Engineer: The target is a DUF2750 domain-containing protein from Hymenobacter, possibly just one domain of it. Its sequence is: MEYNPNPIEVDKVSALKPFDRYKYTIKKVADFELIYTLVHEDGTWALAEVEGKTIVSLWPAAVYAQANAADVWADYQTPAISLDELLSTRLESFDENGFLINVFSKLGKTGFIVSSDEFRADLEEELENY

The starting binder is a 126-residue nanobody: QVQLVESGGGLVQAGGSLRLSCAVSGRTDDIYYMGWFRQAPGKEREFVATIYWESTHTLYADSVKGRFTISRDTAKNMVFLQMNSLKIEDTALYYCAVSDDDDLGLFLSSGSGVYWGQGTQVTVSS

Where does it sit?

Analyst: On a surface combining the target's hydrophobic F19, L100, F112, I113 and V114 with its charged K23, E51, E118 and D122, reached mainly by the binder's CDR2 and CDR3 loops. Numbering is sequential along each chain, without an antibody scheme. Every structure and effect on binding here is a computational judgment of a predicted interface, not a measurement.

Engineer: The first trial makes the binder substitutions H57F and S109H. In CDR2, H57 touches target F19, F112, V114 and E118 and hydrogen-bonds to D122. In CDR3, S109 meets target E51. Tell me whether binding comes out better or worse.

Analyst: Far worse, in the prediction. No reliable pose emerges, so new contacts can't be read. Phenylalanine cannot form histidine's hydrogen bond, which may matter, but either substitution could be responsible.

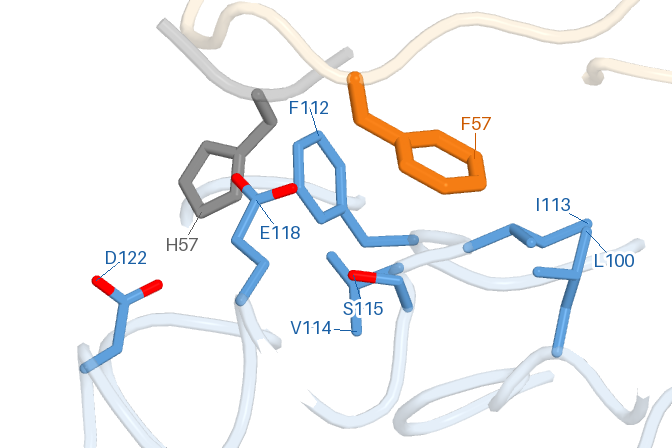
H57F near target F112, V114, E118 and D122, with the old side chain gray, the new one orange and target residues blue. Dashes in these pictures mark polar contacts in a single prediction; the text follows the consensus of the predictions, so the two can differ.

Engineer: Next come Y52H and E54R in CDR2. Y52 rests against target F19 and F112, while E54 touches F19 and forms a salt bridge with target K23. Is this variant affinity-enhancing, affinity-reducing or neutral?

Analyst: Affinity-reducing, as modelled. H52 keeps both phenylalanines. R54 still touches F19 and pairs with target D20, but lies near the positive K23. Binder H57 loses F19, while binder D102 bonds to its backbone. Charge repulsion or the smaller, more polar ring may explain the decline.

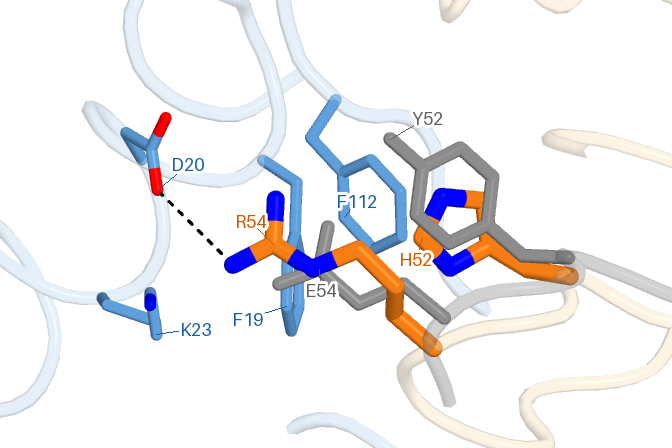
Y52H and E54R beside target F19, D20, K23 and F112.

Engineer: Binder S55 also leans on target F19. Would Y52S with S55V be a gain or a loss?

Analyst: A large predicted loss, with no dependable placement of the binder. Removing the ring that covers target F19 and F112 is a plausible cause, though the branched valine may contribute.

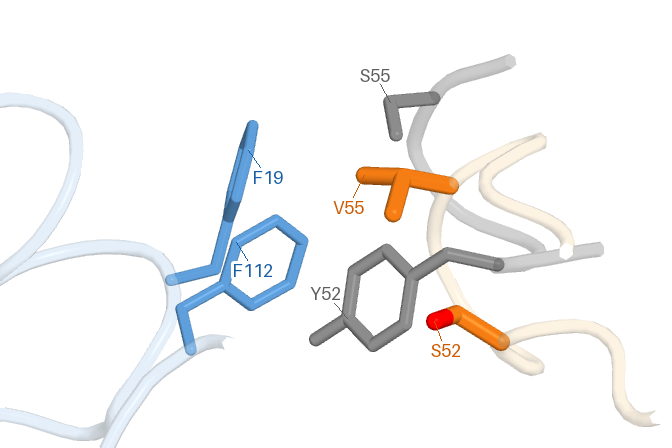
Y52S and S55V with target F19 and F112.

Engineer: Take Y52N with G105P. That CDR3 glycine only grazes target V50 and E51. Is binding better or worse?

Analyst: It is computed to be much worse. N52 keeps target F112 but loses F19, as does binder S55. P105 reaches target V50 and T110, and binder T56, L59 and D101 gain contacts. These apparently fail to offset the missing ring, or proline constrains the loop unfavorably.

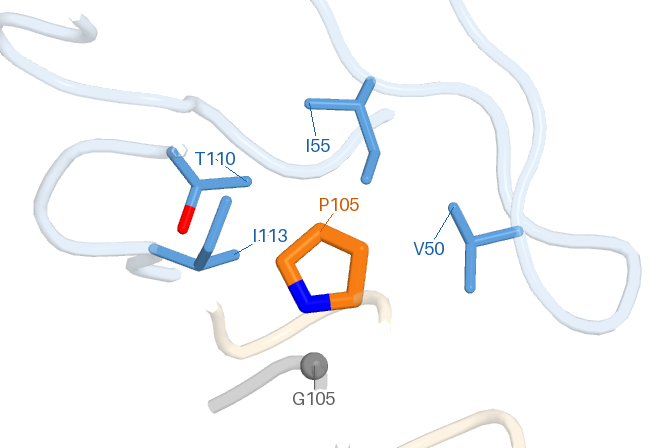
G105P among target V50, I55, T110 and I113.

Engineer: In CDR3, L104 lies against target I113, and G111 has no lasting contact. How would you classify L104V with G111S?

Analyst: Neutral for predicted affinity, so the starting sequence remains the working design. V104 retains I113 and adds a backbone hydrogen bond to target T110. Binder Y52 and L59 gain contacts along the I113 strand, but Y52 and H57 leave target F19, and binder L108 leaves target E51. The changes may cancel.

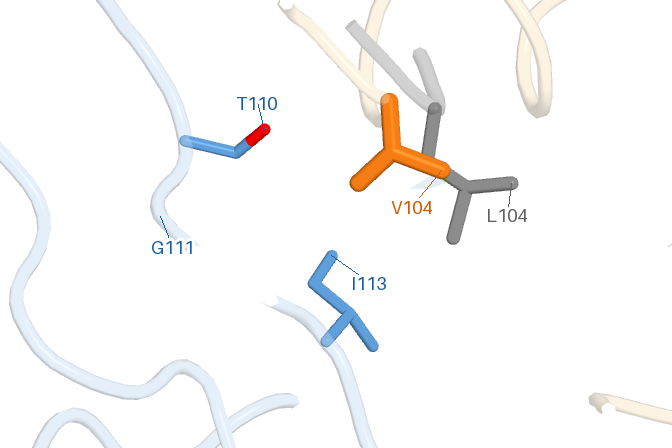
L104V beside target T110, G111 and I113.

Engineer: Would G105V with S109R be a gain or a loss? The glycine skims target V50 and E51, and the serine touches E51.

Analyst: A predicted gain, and both substitutions enter the working design. V105 settles against V50, while R109 keeps the E51 contact and adds a salt bridge. Matching hydrophobic surfaces and pairing opposite charges could both help, though their shares can't be separated.

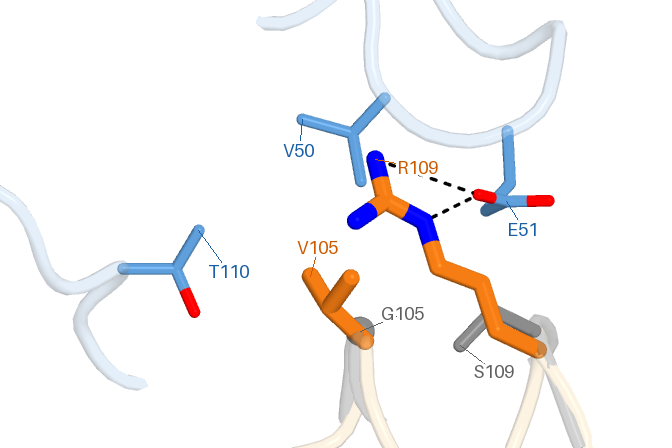
G105V and S109R with target V50, E51 and T110.

Engineer: Y52E and S55L replace binder residues that rest on target F19, with Y52 also on F112. Better or worse than the working design?

Analyst: Predicted binding is far worse, and the pose is too uncertain to assign contacts. A carboxylate probably suits those phenylalanines poorly, and leucine may crowd position 55.

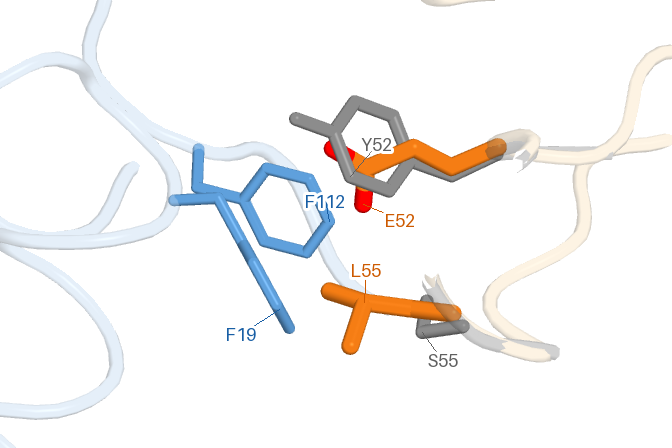
Y52E and S55L laid onto the earlier design's pose, beside target F19 and F112.

Engineer: Classify Y52K with D102H. Besides the tyrosine on target F19 and F112, this changes a CDR3 aspartate touching target P18.

Analyst: Strongly affinity-reducing, by prediction, again without a trustworthy pose. The aromatic patch seems no more welcoming to positive charge than to negative, although D102H could share the blame.

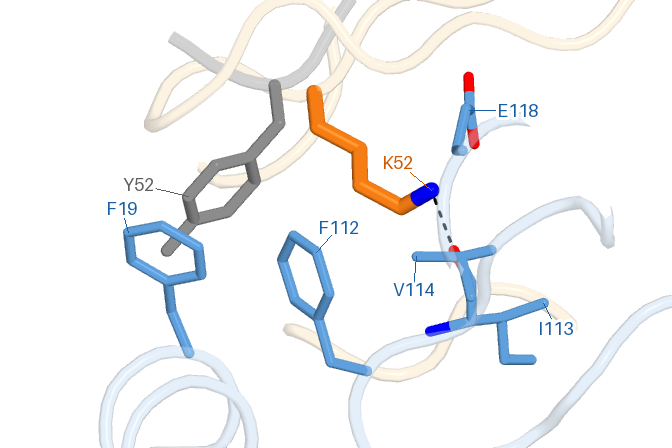
Y52K near target F19, F112, I113, V114 and E118.

Engineer: In the working design, Y52 and E54 both touch target F19, and Y52 also meets F112. Is Y52N with E54I a gain or a loss?

Analyst: A computed loss. N52 just brushes F112, and I54 holds no stable contact. Binder L59, K65 and D103 pick up target S115, D95 and T110 respectively, while binder L108 loses E51. Uncovering the phenylalanines likely outweighs those additions.

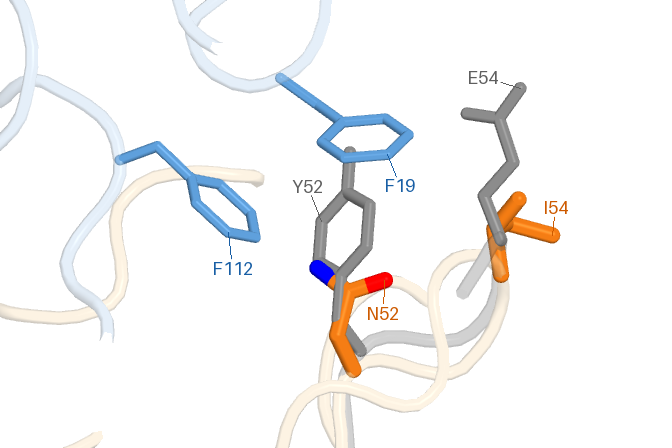
Y52N and E54I with target F19 and F112.

Engineer: S55 sits against target F19, while L106 in CDR3 has no regular partner. Tell me whether S55G with L106Y binds better or worse.

Analyst: Much worse, the prediction says. Neither new residue engages the target consistently, though binder D103 gains a hydrogen bond to target T110. Glycine gives up the F19 contact and may loosen CDR2, or the tyrosine may disturb CDR3.

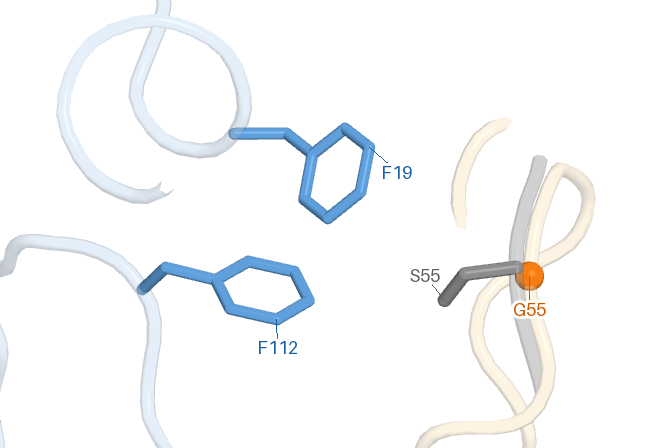
S55G near target F19 and F112.

Engineer: How does E54Y with L104M classify? The old residues contact target F19 and I113, respectively.

Analyst: As neutral in the model, and neither is kept. Y54 hardly reaches F19, M104 stays on I113, and binder D103 bonds to target T110. Both positions appear to have some latitude, with methionine supplying a hydrophobic surface much as leucine does.

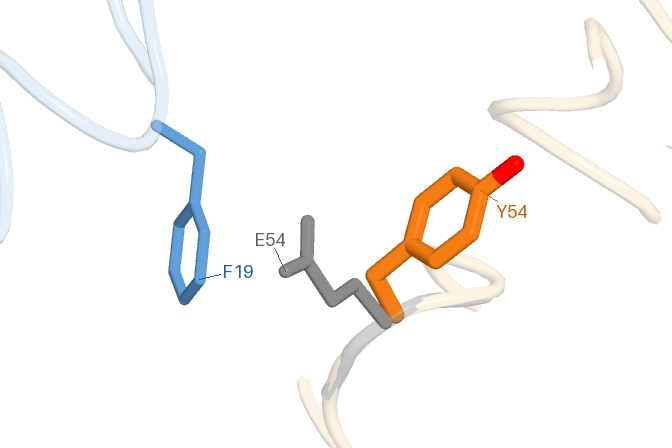
E54Y beside target F19.

Engineer: Would S55M with D103Q be a gain or a loss? S55 touches target F19, and D103 in CDR3 has only a glancing contact with target T110.

Analyst: A heavy loss is predicted. M55 still meets F19, and Q103 hydrogen-bonds to T110, including its backbone. However, binder E54 loses F19 and binder H57 loses target V114. The longer methionine may displace its CDR2 neighbors, though its effect isn't isolated.

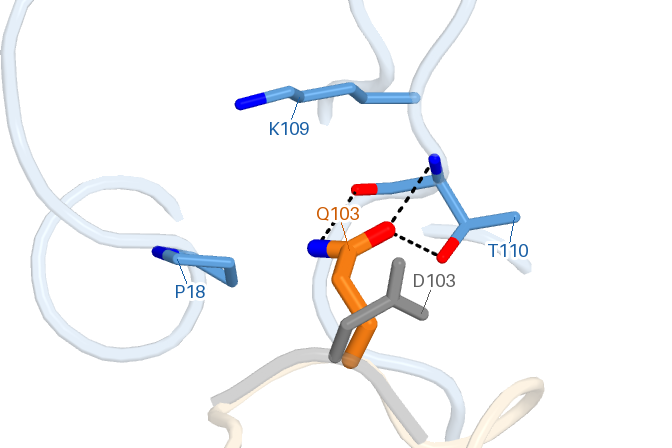
D103Q with target P18, K109 and T110.

Engineer: Now H57K and L104W. H57 lies among target F19, F112, V114 and E118, bonded to D122, and L104 touches target I113. Better or worse?

Analyst: Far worse, as computed. K57 forms a salt bridge with D122 but lets go of F19 and V114. W104 spreads across target K53, L100 and I113. Binder Y52 and L59 gain I113, but Y52 and E54 lose F19, and binder Y32 loses a hydrogen bond to target K17. The binder seems to shift away from F19, at a cost the new contacts don't repay.

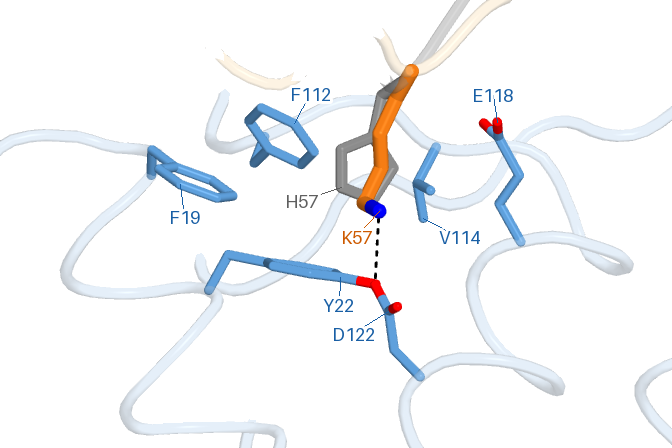
H57K among target F19, Y22, F112, V114, E118 and D122.

Engineer: T56 in CDR2 scarcely reaches target E118, and S110 in CDR3 has no persistent contact. Classify T56G with S110G.

Analyst: Affinity-enhancing, by prediction, so the working design takes both. Neither glycine adds a direct contact, but binder L59 gains target V114, and framework K65 forms a salt bridge with target D95. Glycine's backbone freedom may let the loops settle more comfortably, an indirect and uncertain explanation.

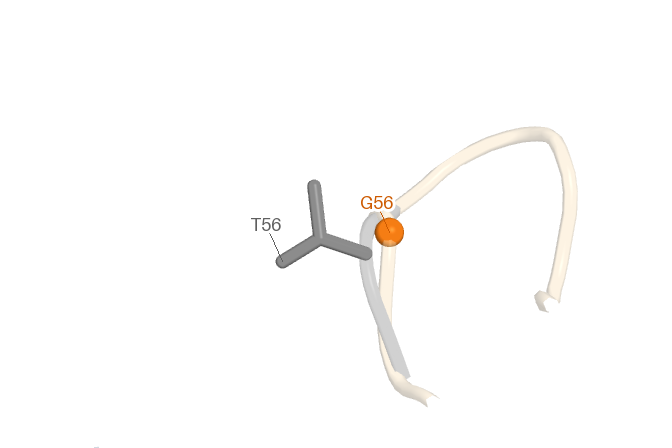
T56G, with no target residue close enough to be drawn.

Engineer: Y52 still covers target F19 and F112, and D103 lightly brushes target T110. Is Y52M with D103S a gain or a loss?

Analyst: A large modelled loss. M52 touches both phenylalanines, while S103 has no stable partner. Binder T58 loses a hydrogen bond to target E118, and the recently gained V114 and D95 contacts disappear. A flexible hydrophobic chain may not brace CDR2 as a flat ring does, though D103S could also matter.

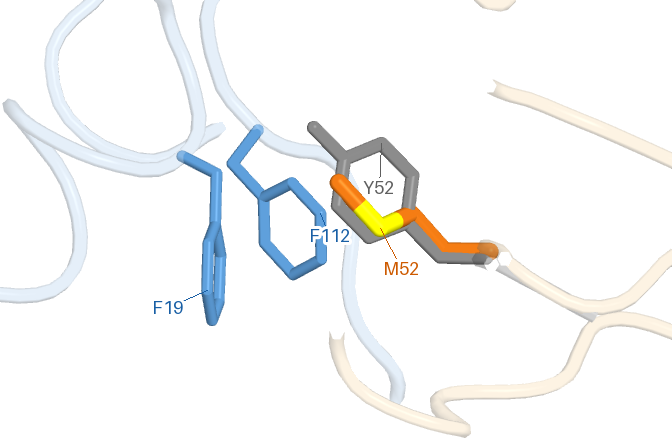
Y52M beside target F19 and F112.

Engineer: D30 in CDR1 makes no sustained contact, and L104 rests on target I113. Does D30G with L104V leave binding better or worse?

Analyst: Better, according to the prediction, and both are carried forward. V104 keeps I113, while binder D103 hydrogen-bonds to target T110 and binder V105 moves against it. A shorter side chain may let CDR3 sit closer. Yet L104V comes out neutral alongside G111S, so the benefit may depend on D30G or the intervening substitutions.

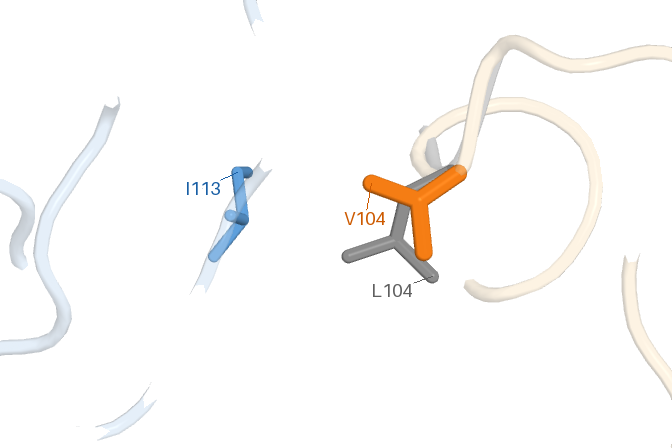
L104V next to target I113.

Engineer: Classify Y52F with E54P. Y52 meets target F19 and F112, and E54 currently touches F19 and pairs with target K23.

Analyst: Neutral, as predicted, so the working design stands. F52 keeps both aromatic contacts, P54 no longer engages the target, and binder D103 loses its bond to target T110. This suggests that the ring at 52 matters more than its hydroxyl, and that the K23 salt bridge is dispensable.

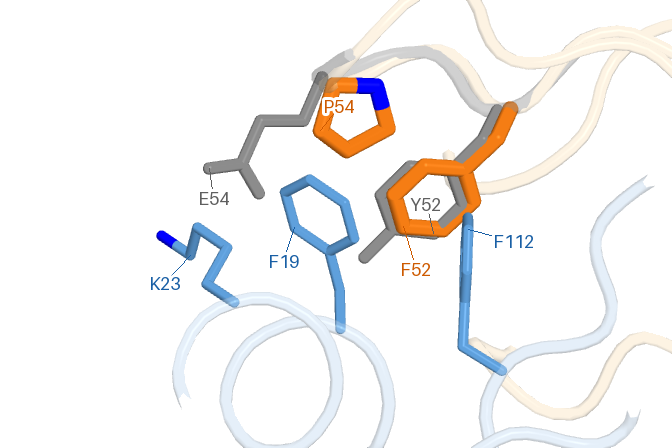
Y52F and E54P with target F19, K23 and F112.

Engineer: Which design is best overall?

Analyst: The one carrying D30G, T56G, L104V, G105V, S109R and S110G. It is predicted to bind far better than the start, with a confidently modelled interface. Its sequence is: QVQLVESGGGLVQAGGSLRLSCAVSGRTDGIYYMGWFRQAPGKEREFVATIYWESGHTLYADSVKGRFTISRDTAKNMVFLQMNSLKIEDTALYYCAVSDDDDVVLFLRGGSGVYWGQGTQVTVSS

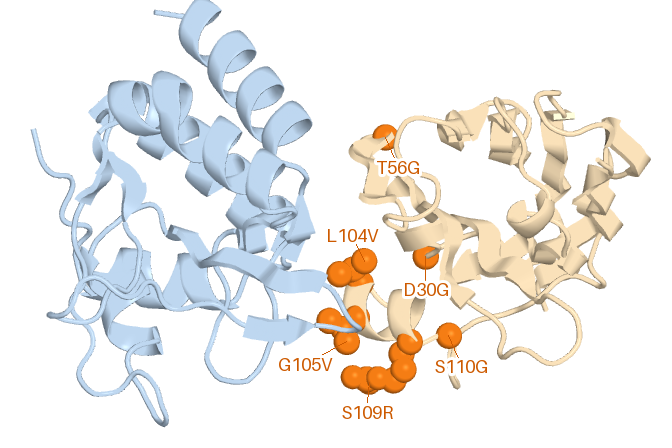
The whole final complex, with the target pale blue, the binder pale orange and side chains that differ from the start as orange spheres.

Engineer: What does this target want from a binder?

Analyst: Substitutions come in pairs throughout, so preferences at single positions are inferences. The predictions favor a CDR2 that covers target F19 and F112. That means tyrosine or phenylalanine at binder position 52, a small serine at 55, and histidine at 57, which combines ring contacts with a hydrogen bond to target D122. Position 54 looks more forgiving.

In CDR3, they favor a moderately sized hydrophobic residue at 104 against target I113, valine at 105 against target V50, and arginine at 109 opposite target E51. Glycines at binder positions 30, 56 and 110 accompany predicted gains with little or no direct contact.

They disfavor charged, smaller polar or flexible replacements at 52, enlarging or removing the side chain at 55, and phenylalanine or lysine at 57. In these predictions, extra contacts elsewhere do not make up for such changes to the CDR2 core.